Mutating a minibinder against a ribonuclease P protein

The target is the protein component of ribonuclease P from unclassified Gammaproteobacteria.

Target sequence: MLYKFQPYRRLKKNKDFRSVLSKSQKVSQAYLLAVYQTNDRPNARLGVAVSKRVAKLAVARNRIKRVIRESFRLSQNQLPTIDIVVIVRSEGGNADKKRLRETIDKLWKKLTVPLQLP

Starting binder: GGMSPEEKEMERVADANLDAAMAFLEKNGIKDSDLAKMMQDKDEEAIIKLMDSFSDYLEKNPEYGLSEKEIDNGMFFLLSYMMMVAEEAAQ

Here is the predicted structure of the unmutated complex.
């Protein structure tokens, strides 16, 4: 399934979007937003979206994605089995690689905490 | 390396929806403060109208490469962006 998020048509029909929004699985850390949903796979999966407002050149956007993907690989075994889309906002374009890495690492920590409280 | 075909497609759709949402908002002169106000006021009719207009925009701009199903699911990305903007405005 290419889409794990609730369809807009269903949301519109119910006019229950406040309930859906409040139940949406999301975390933020500075200029990063992660939207996620549990999956039926053995591991977490990642997609990274970087706005052209953040970086005009594709090579620059790919560098940002690469930092995030590298951090994800190092944290993947500690994450729940979720599909994650990370969205990078404007301030992310000005952060050096070290700052971006620190920011995304903090984001992963928000995803590794207490779903394990059985 | 190692992105699965599904992960590549997740990322492509997310990028396309994000790029389209940003272009749509700019074209219509809609600022982050306008989005924050809609969310803070819980203005459901304005949000629905905005989402309908964005859906129409995507249909009229097929260069983003989104199928009809992907457009429907991608509207959640604009709502998620609006939530983030509203949270930032509250800080």
């Amino acid at each position: 399934m290419l889409y794990k998020f609730q369809p807009y048509r269903r949301l519109k029909k119910n006019k229950d979007f406040r309930s859906v929004l409040s139940k949406s699985q999301k975390v933020s850390q500075a200029y990063l937003l992660a939207v996620y949903q549990t999956n039926d796979r053995p591991n977490a999966r990642l997609g990274v979206a970087v706005s052209k407002r953040v970086a005009k050149l594709a090579v620059a956007r790919n560098r940002i994605k690469r930092v995030i993907r590298e951090s994800f690989r190092l944290s993947q075994n500690q994450l729940p089995t979720i599909d994650i889309v990370v969205i990078v906002r404007s301030e992310g374009g000005n952060a050096d690689k070290k700052r971006l890495r620190e920011t995304i690492d903090k984001l992963w920590k928000k995803l590794t905490v207490p779903l394990q409280l059985p | 390396g190692g992105m699965s075909p599904e992960e590549k497609e997740m990322e492509r759709v997310a990028d396309a929806n994000l790029d389209a949402a940003m272009a749509f908002l700019e074209k219509n002169g809609i600022k982050d403060s306008d989005l924050a106000k809609m969310m803070q006021d819980k203005d459901e009719e304005a949000i629905i109208k905005l989402m309908d207009s964005f859906s129409d925009y995507l249909e009229k701009n097929p260069e983003y490469g989104l199928s009809e199903k992907e457009i429907d699911n991608g509207m959640f990305f604009l709502l998620s962006y609006m939530m983030m903007v509203a949270e930032e405005a509250a800080q």

All structures and changes in binding described here are predicted, not measured.

Trial 1. A14→K mutates a first-helix alanine that grazes target A49 and V85. Compared with the starting binder, the variant shows a large predicted loss of affinity. It cannot be placed reliably on the target, perhaps because a charge suits this nonpolar spot poorly.

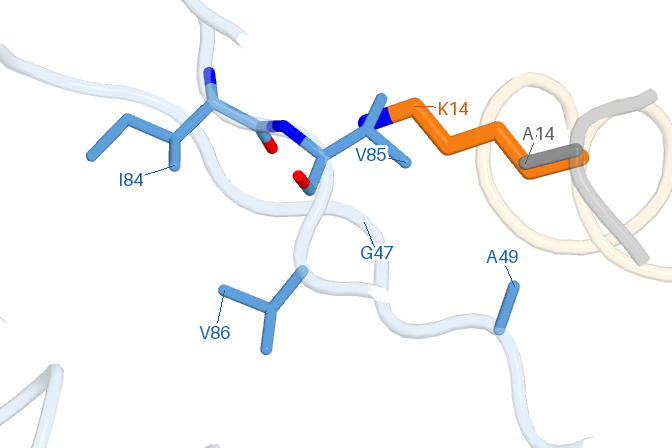
A14→K near target A49 and V85, with the old side chain gray, the new one orange and target residues blue. Each close-up shows one of several predicted models, with close polar atoms joined by dashes; the description keeps to bonds found in a majority of the models.

Trial 2. In E11→K + V13→T + M84→E, binder E11 starts out salt-bridged to target K65 and R69 and hydrogen-bonded to the V48 backbone. V13 has no steady partner, and M84 rests against target L33 and R89. The variant is predicted to be a far weaker binder than the starting design. Its position is uncertain, and repulsion between the new lysine and the target's positive charges is one possible cause.

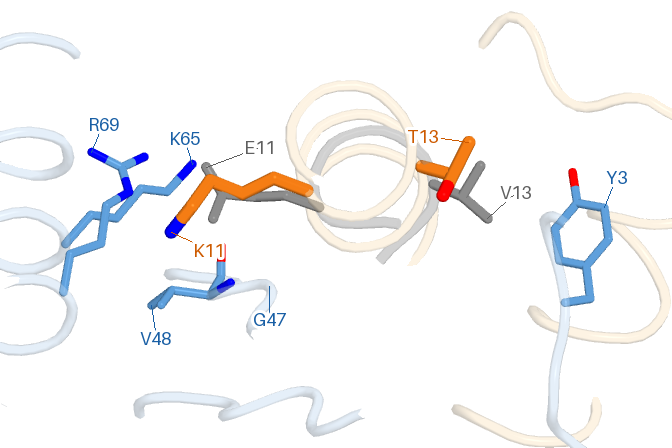
E11→K and V13→T with target V48, K65 and R69.

Trial 3. Before E7→R + E9→M + K69→I, binder E7 touches target R45 and hydrogen-bonds to the L46 backbone, E9 is free, and K69 meets target Y3. The target is expected to associate much less readily with this variant. No dependable complex emerges. An arginine beside target R45 could be unfavorable, but that mutation is not tested alone.

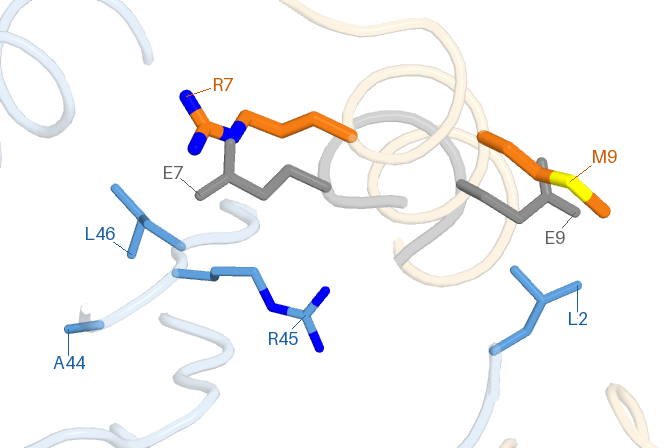
E7→R and E9→M with target R45 and L46.

Trial 4. V13→A + I47→Y + E70→I changes two positions without steady contacts, plus I47, which leans on target F17. Next to the best design so far, still the starting one, the variant is predicted to bind worse. Y47 still reaches F17, but the binder shifts and its first helix loses contacts with target R45, G47 and D83. The larger ring may be responsible.

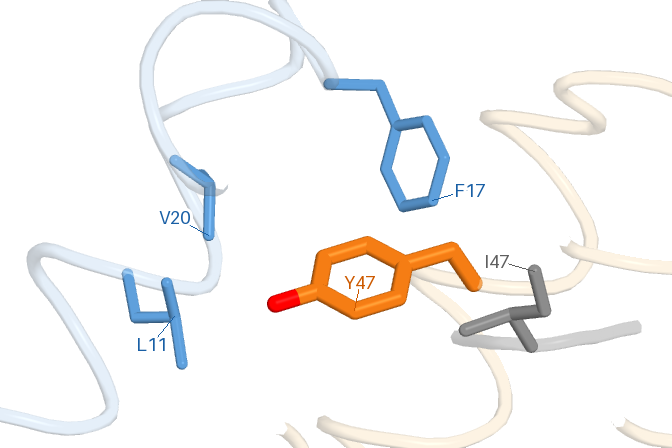
I47→Y with target L11, F17 and V20.

Trial 5. E44→Y replaces a third-helix glutamate that touches target F17 and forms a salt bridge with R18. The binder carrying it shows a computed loss of affinity. The tyrosine lies against both residues without the bridge, while first-helix contacts with target R45 and G47 disappear. Its bulk may disturb how the binder sits.

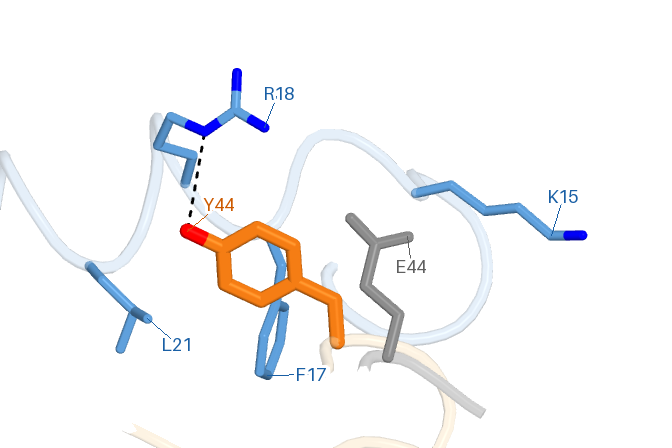
E44→Y with target F17 and R18.

Trial 6. E11→I alone removes the glutamate that pairs with target K65 and R69. The variant is modelled as a far weaker binder than the best design so far. Its placement is unreliable, plausibly because isoleucine's side chain offers neither salt bridges nor hydrogen bonds.

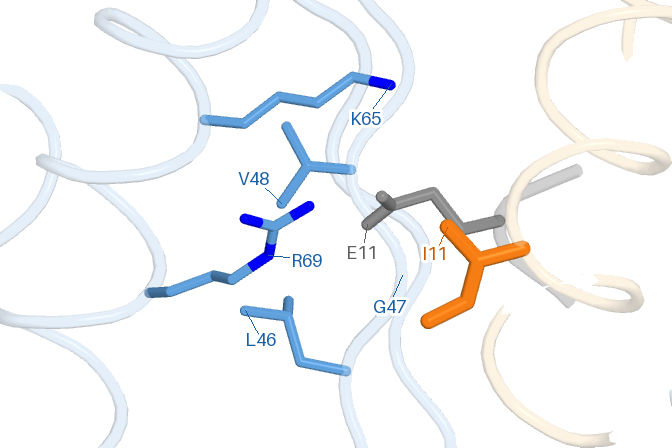
E11→I with target V48, K65 and R69.

Trial 7. E11→M puts a flexible, uncharged chain in place of the same salt-bridging glutamate. The target is predicted to associate less readily with this variant. Again the complex is uncertain, suggesting that a similar length cannot substitute for the acidic group.

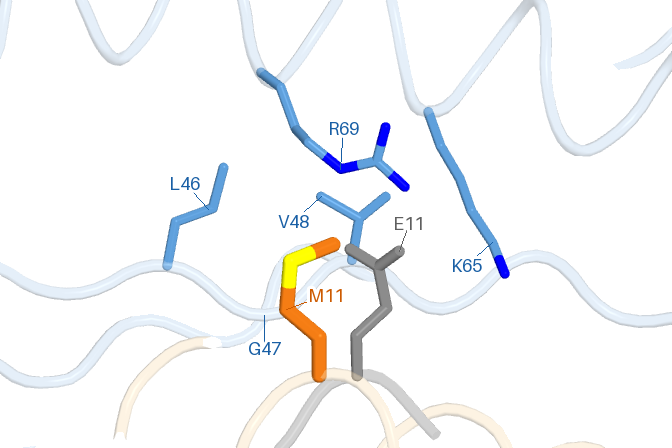
E11→M with target V48, K65 and R69.

Trial 8. L18→F + D19→T + E68→K alters a leucine nestled against target A49, V50, S51 and I87, an aspartate brushing S51 and K52, and a glutamate paired with R9. The variant is predicted to bind far worse than the best design so far. With no trustworthy structure, crowding at binder position 18 and charge reversal at 68 both remain possible causes.

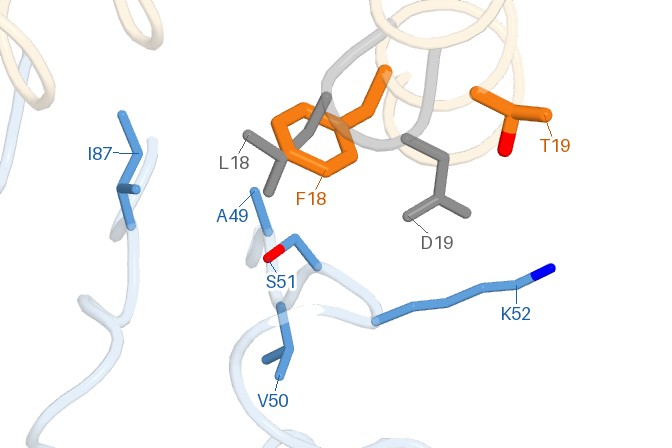
L18→F and D19→T with target A49, S51, K52 and I87.

Trial 9. A14→L enlarges the alanine lying lightly against target A49 and V85. The binder carrying it shows essentially no change in predicted affinity, so the starting design stays. L14 contacts target G47 and V85, while neighboring binder residues trade or lose partners. Since leucine is tolerated, lysine's problem was probably more than size.

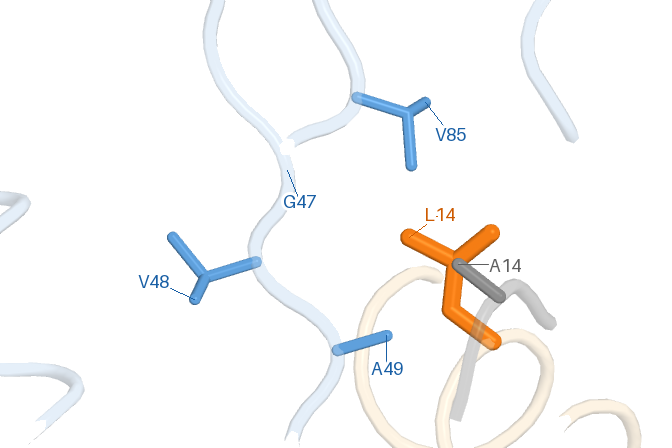
A14→L with target G47, A49 and V85.

Trial 10. E44→S + S67→A + S80→A replaces the partner of target F17 and R18, a free loop serine, and a serine skimming target L33 and V35. The variant is about level with the best design so far in predicted binding and is not kept. S44 has no steady contact, A80 remains marginal, and binder E87 gains a salt bridge to target K26. The R18 bridge appears dispensable, at least in this combination.

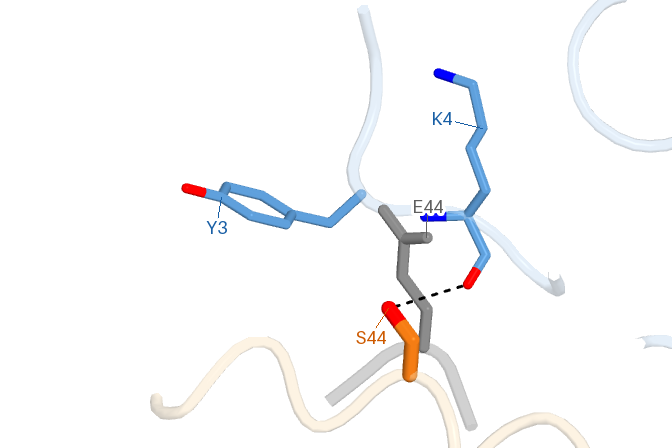
E44→S, with target Y3 and K4 drawn.

Trial 11. D52→E + D72→N + E88→L changes acids paired with target K12, R9 and R89, respectively. D52 also hydrogen-bonds to target Y8. The target is expected to associate about as readily with this variant, which is set aside. Those salt bridges vanish, as does binder E68's bridge to R9. E52 still touches Y8, and L88 meets target A30 and R89, perhaps compensating.

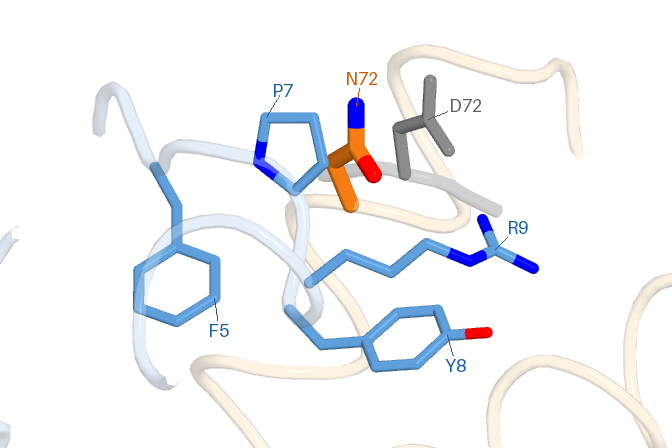
D72→N with target P7, Y8 and R9.

Trial 12. E11→I + E44→I + E70→A removes the partner of target K65 and R69, the partner of R18, and a free glutamate. Next to the best design so far, the variant is predicted to bind far worse. It finds no reliable position, as with E11→I alone, which could account for the loss.

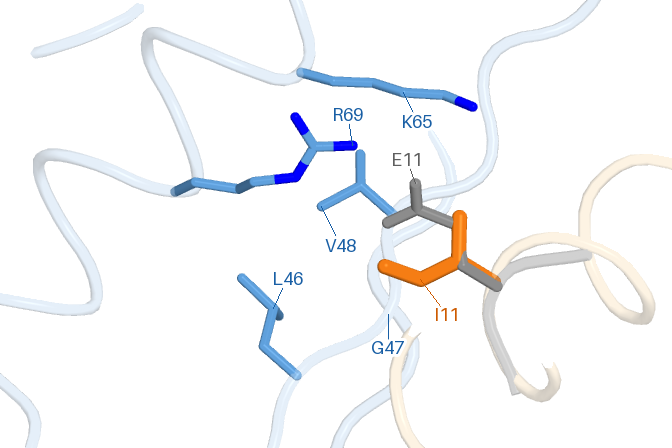
E11→I with target V48, K65 and R69.

Trial 13. A14→G + F77→V + E88→L trims two residues touching target V85 and replaces the partner of R89. The binder carrying them shows a large computed loss of affinity. Its structure on the target is doubtful. E88→L was tolerated in another combination, so suspicion falls on the helix-loosening glycine or the lost phenylalanine ring.

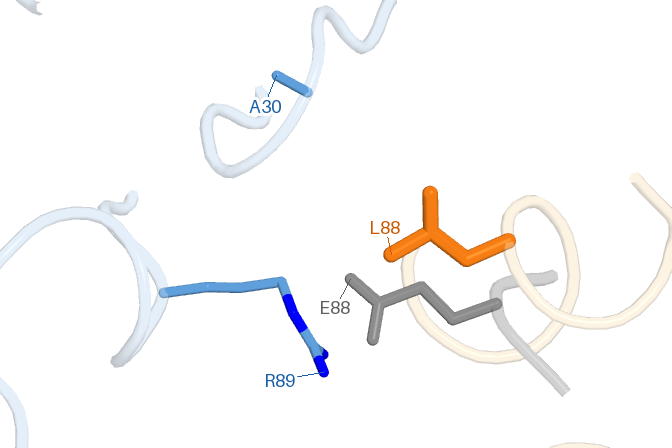
E88→L with target A30 and R89.

Trial 14. N73→T mutates a fourth-helix asparagine with no steady target contact. The variant is predicted to be a stronger binder and becomes the best design so far. T73 meets target Y3, and binder D72 now touches target P7. Threonine's methyl group may give the tyrosine ring a small nonpolar surface to rest on.

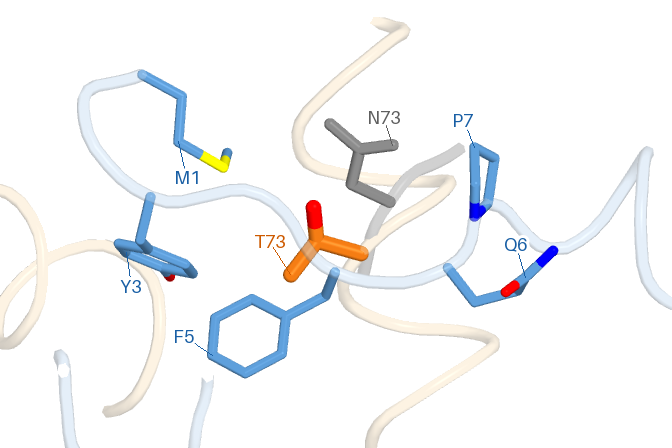
N73→T with target Y3, F5 and P7.

Trial 15. M10→L + M51→L + F76→D builds on N73→T. Binder M10 touches target Y3 and D83, M51 touches Y8, and F76 lies against F5, S24 and V35. The target is predicted to associate more readily with this variant, so all three mutations are carried forward. The binder shifts: L10 meets target L46, G47 and V85, L51 grazes L11, and D76 hydrogen-bonds to S24 and pairs with K26. Binder E7 gains a bridge to target R73, while D52 loses its bridge to K12. Both nonpolar fit and the added acid may help, but their effects cannot be separated.

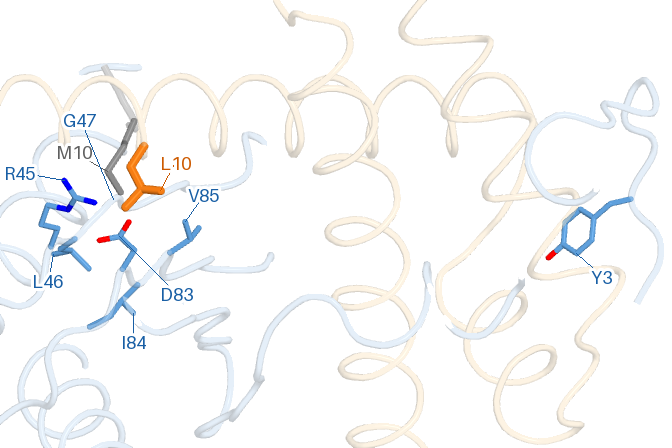
M10→L with target L46, G47, D83 and V85.

Trial 16. L18→A shortens the leucine seated against target A49, V50, S51 and I87. Next to the new best design, the variant is predicted to bind far worse. Alanine only brushes A49 and S51, probably leaving a gap where leucine buried nonpolar surface.

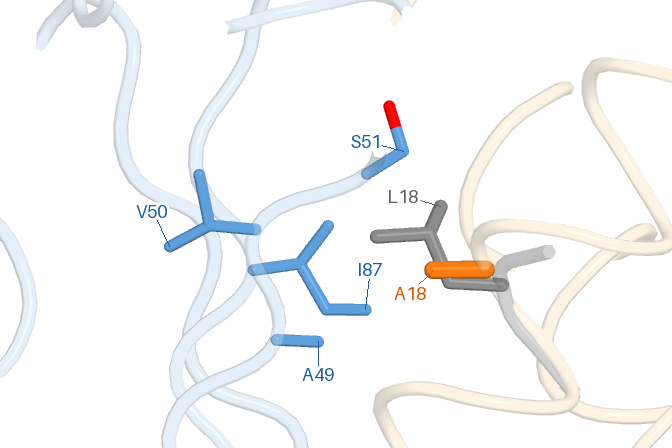
L18→A with target A49, V50, S51 and I87.

Trial 17. E11→S places a small polar residue at the position bridging target K65 and R69. Compared with the best design so far, this binder shows a large predicted loss of affinity. Serine keeps the hydrogen bond to the target V48 backbone but neither salt bridge. Like the other substitutions here, it points to the importance of negative charge.

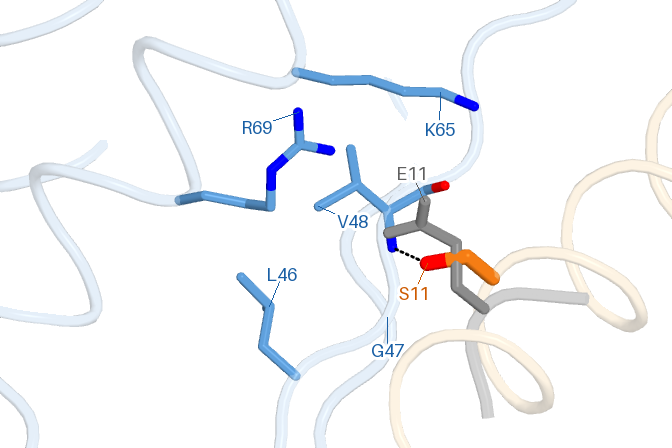
E11→S with target V48, K65 and R69.

Trial 18. Before M22→Y + M83→Q + V85→L, binder M22 rests on target R53, while M83 and V85 only skim target K26 and R89, respectively. The variant is predicted to be a stronger binder than the best design so far and replaces it. The binder shifts, with Y22 covering target S51 and R53, and Q83 hydrogen-bonding to S24 and the L21 backbone. L85 remains marginal. Binder D19 gains a hydrogen bond to the target K52 backbone and E26 pairs with R53, though E7's bridge to R73 is lost. The added polar contacts may explain the gain, with no single mutation isolated.

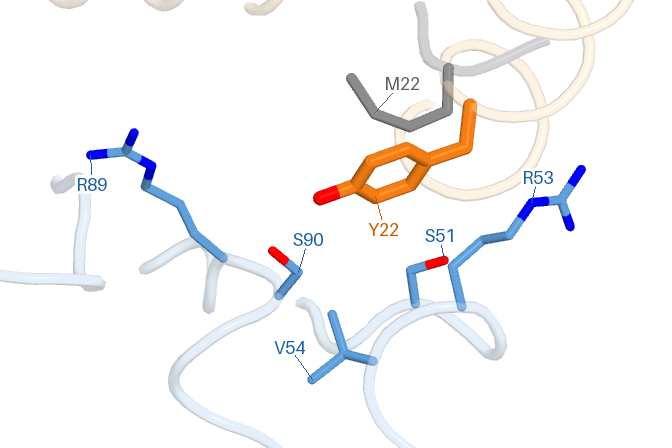
M22→Y with target S51, R53 and V54.

The best design overall combines the mutations from trials 14, 15 and 18, and is predicted to bind far better than the starting binder.

Final binder: GGMSPEEKELERVADANLDAAYAFLEKNGIKDSDLAKMMQDKDEEAIIKLLDSFSDYLEKNPEYGLSEKEIDTGMDFLLSYMQMLAEEAAQ

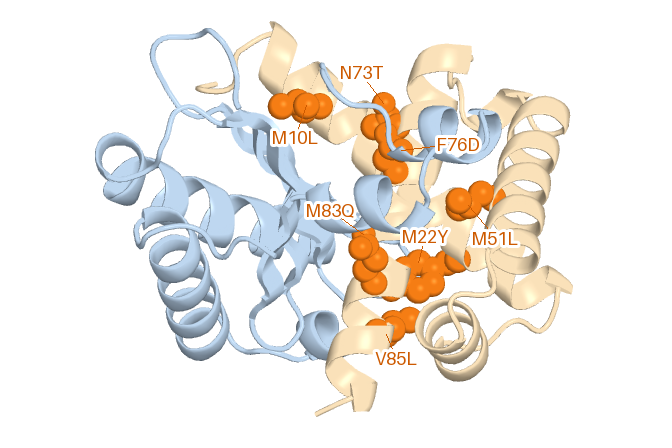
The final complex, with the target pale blue, the binder pale orange and mutated side chains as orange spheres.

The predictions favor a binder anchored by its first helix. The clearest requirements are glutamate at position 11, facing target K65 and R69, and a nonpolar side chain like leucine at 18, covering target A49 to S51 and I87. Binder D15 also pairs with K65, though it is never varied. Position 14 accepts alanine or leucine.

On the fourth helix, the predictions favor threonine at 73, while F77 sits against target V35, V85 and I87. Binder L10, Y22, L51, D76, Q83 and L85 are supported only as parts of combinations. Salt bridges from binder positions 44, 52, 72 and 88 appear more negotiable than those from 11. The changes to avoid are removing the charge at 11, shrinking 18 to alanine, and placing lysine at 14 or tyrosine at 44.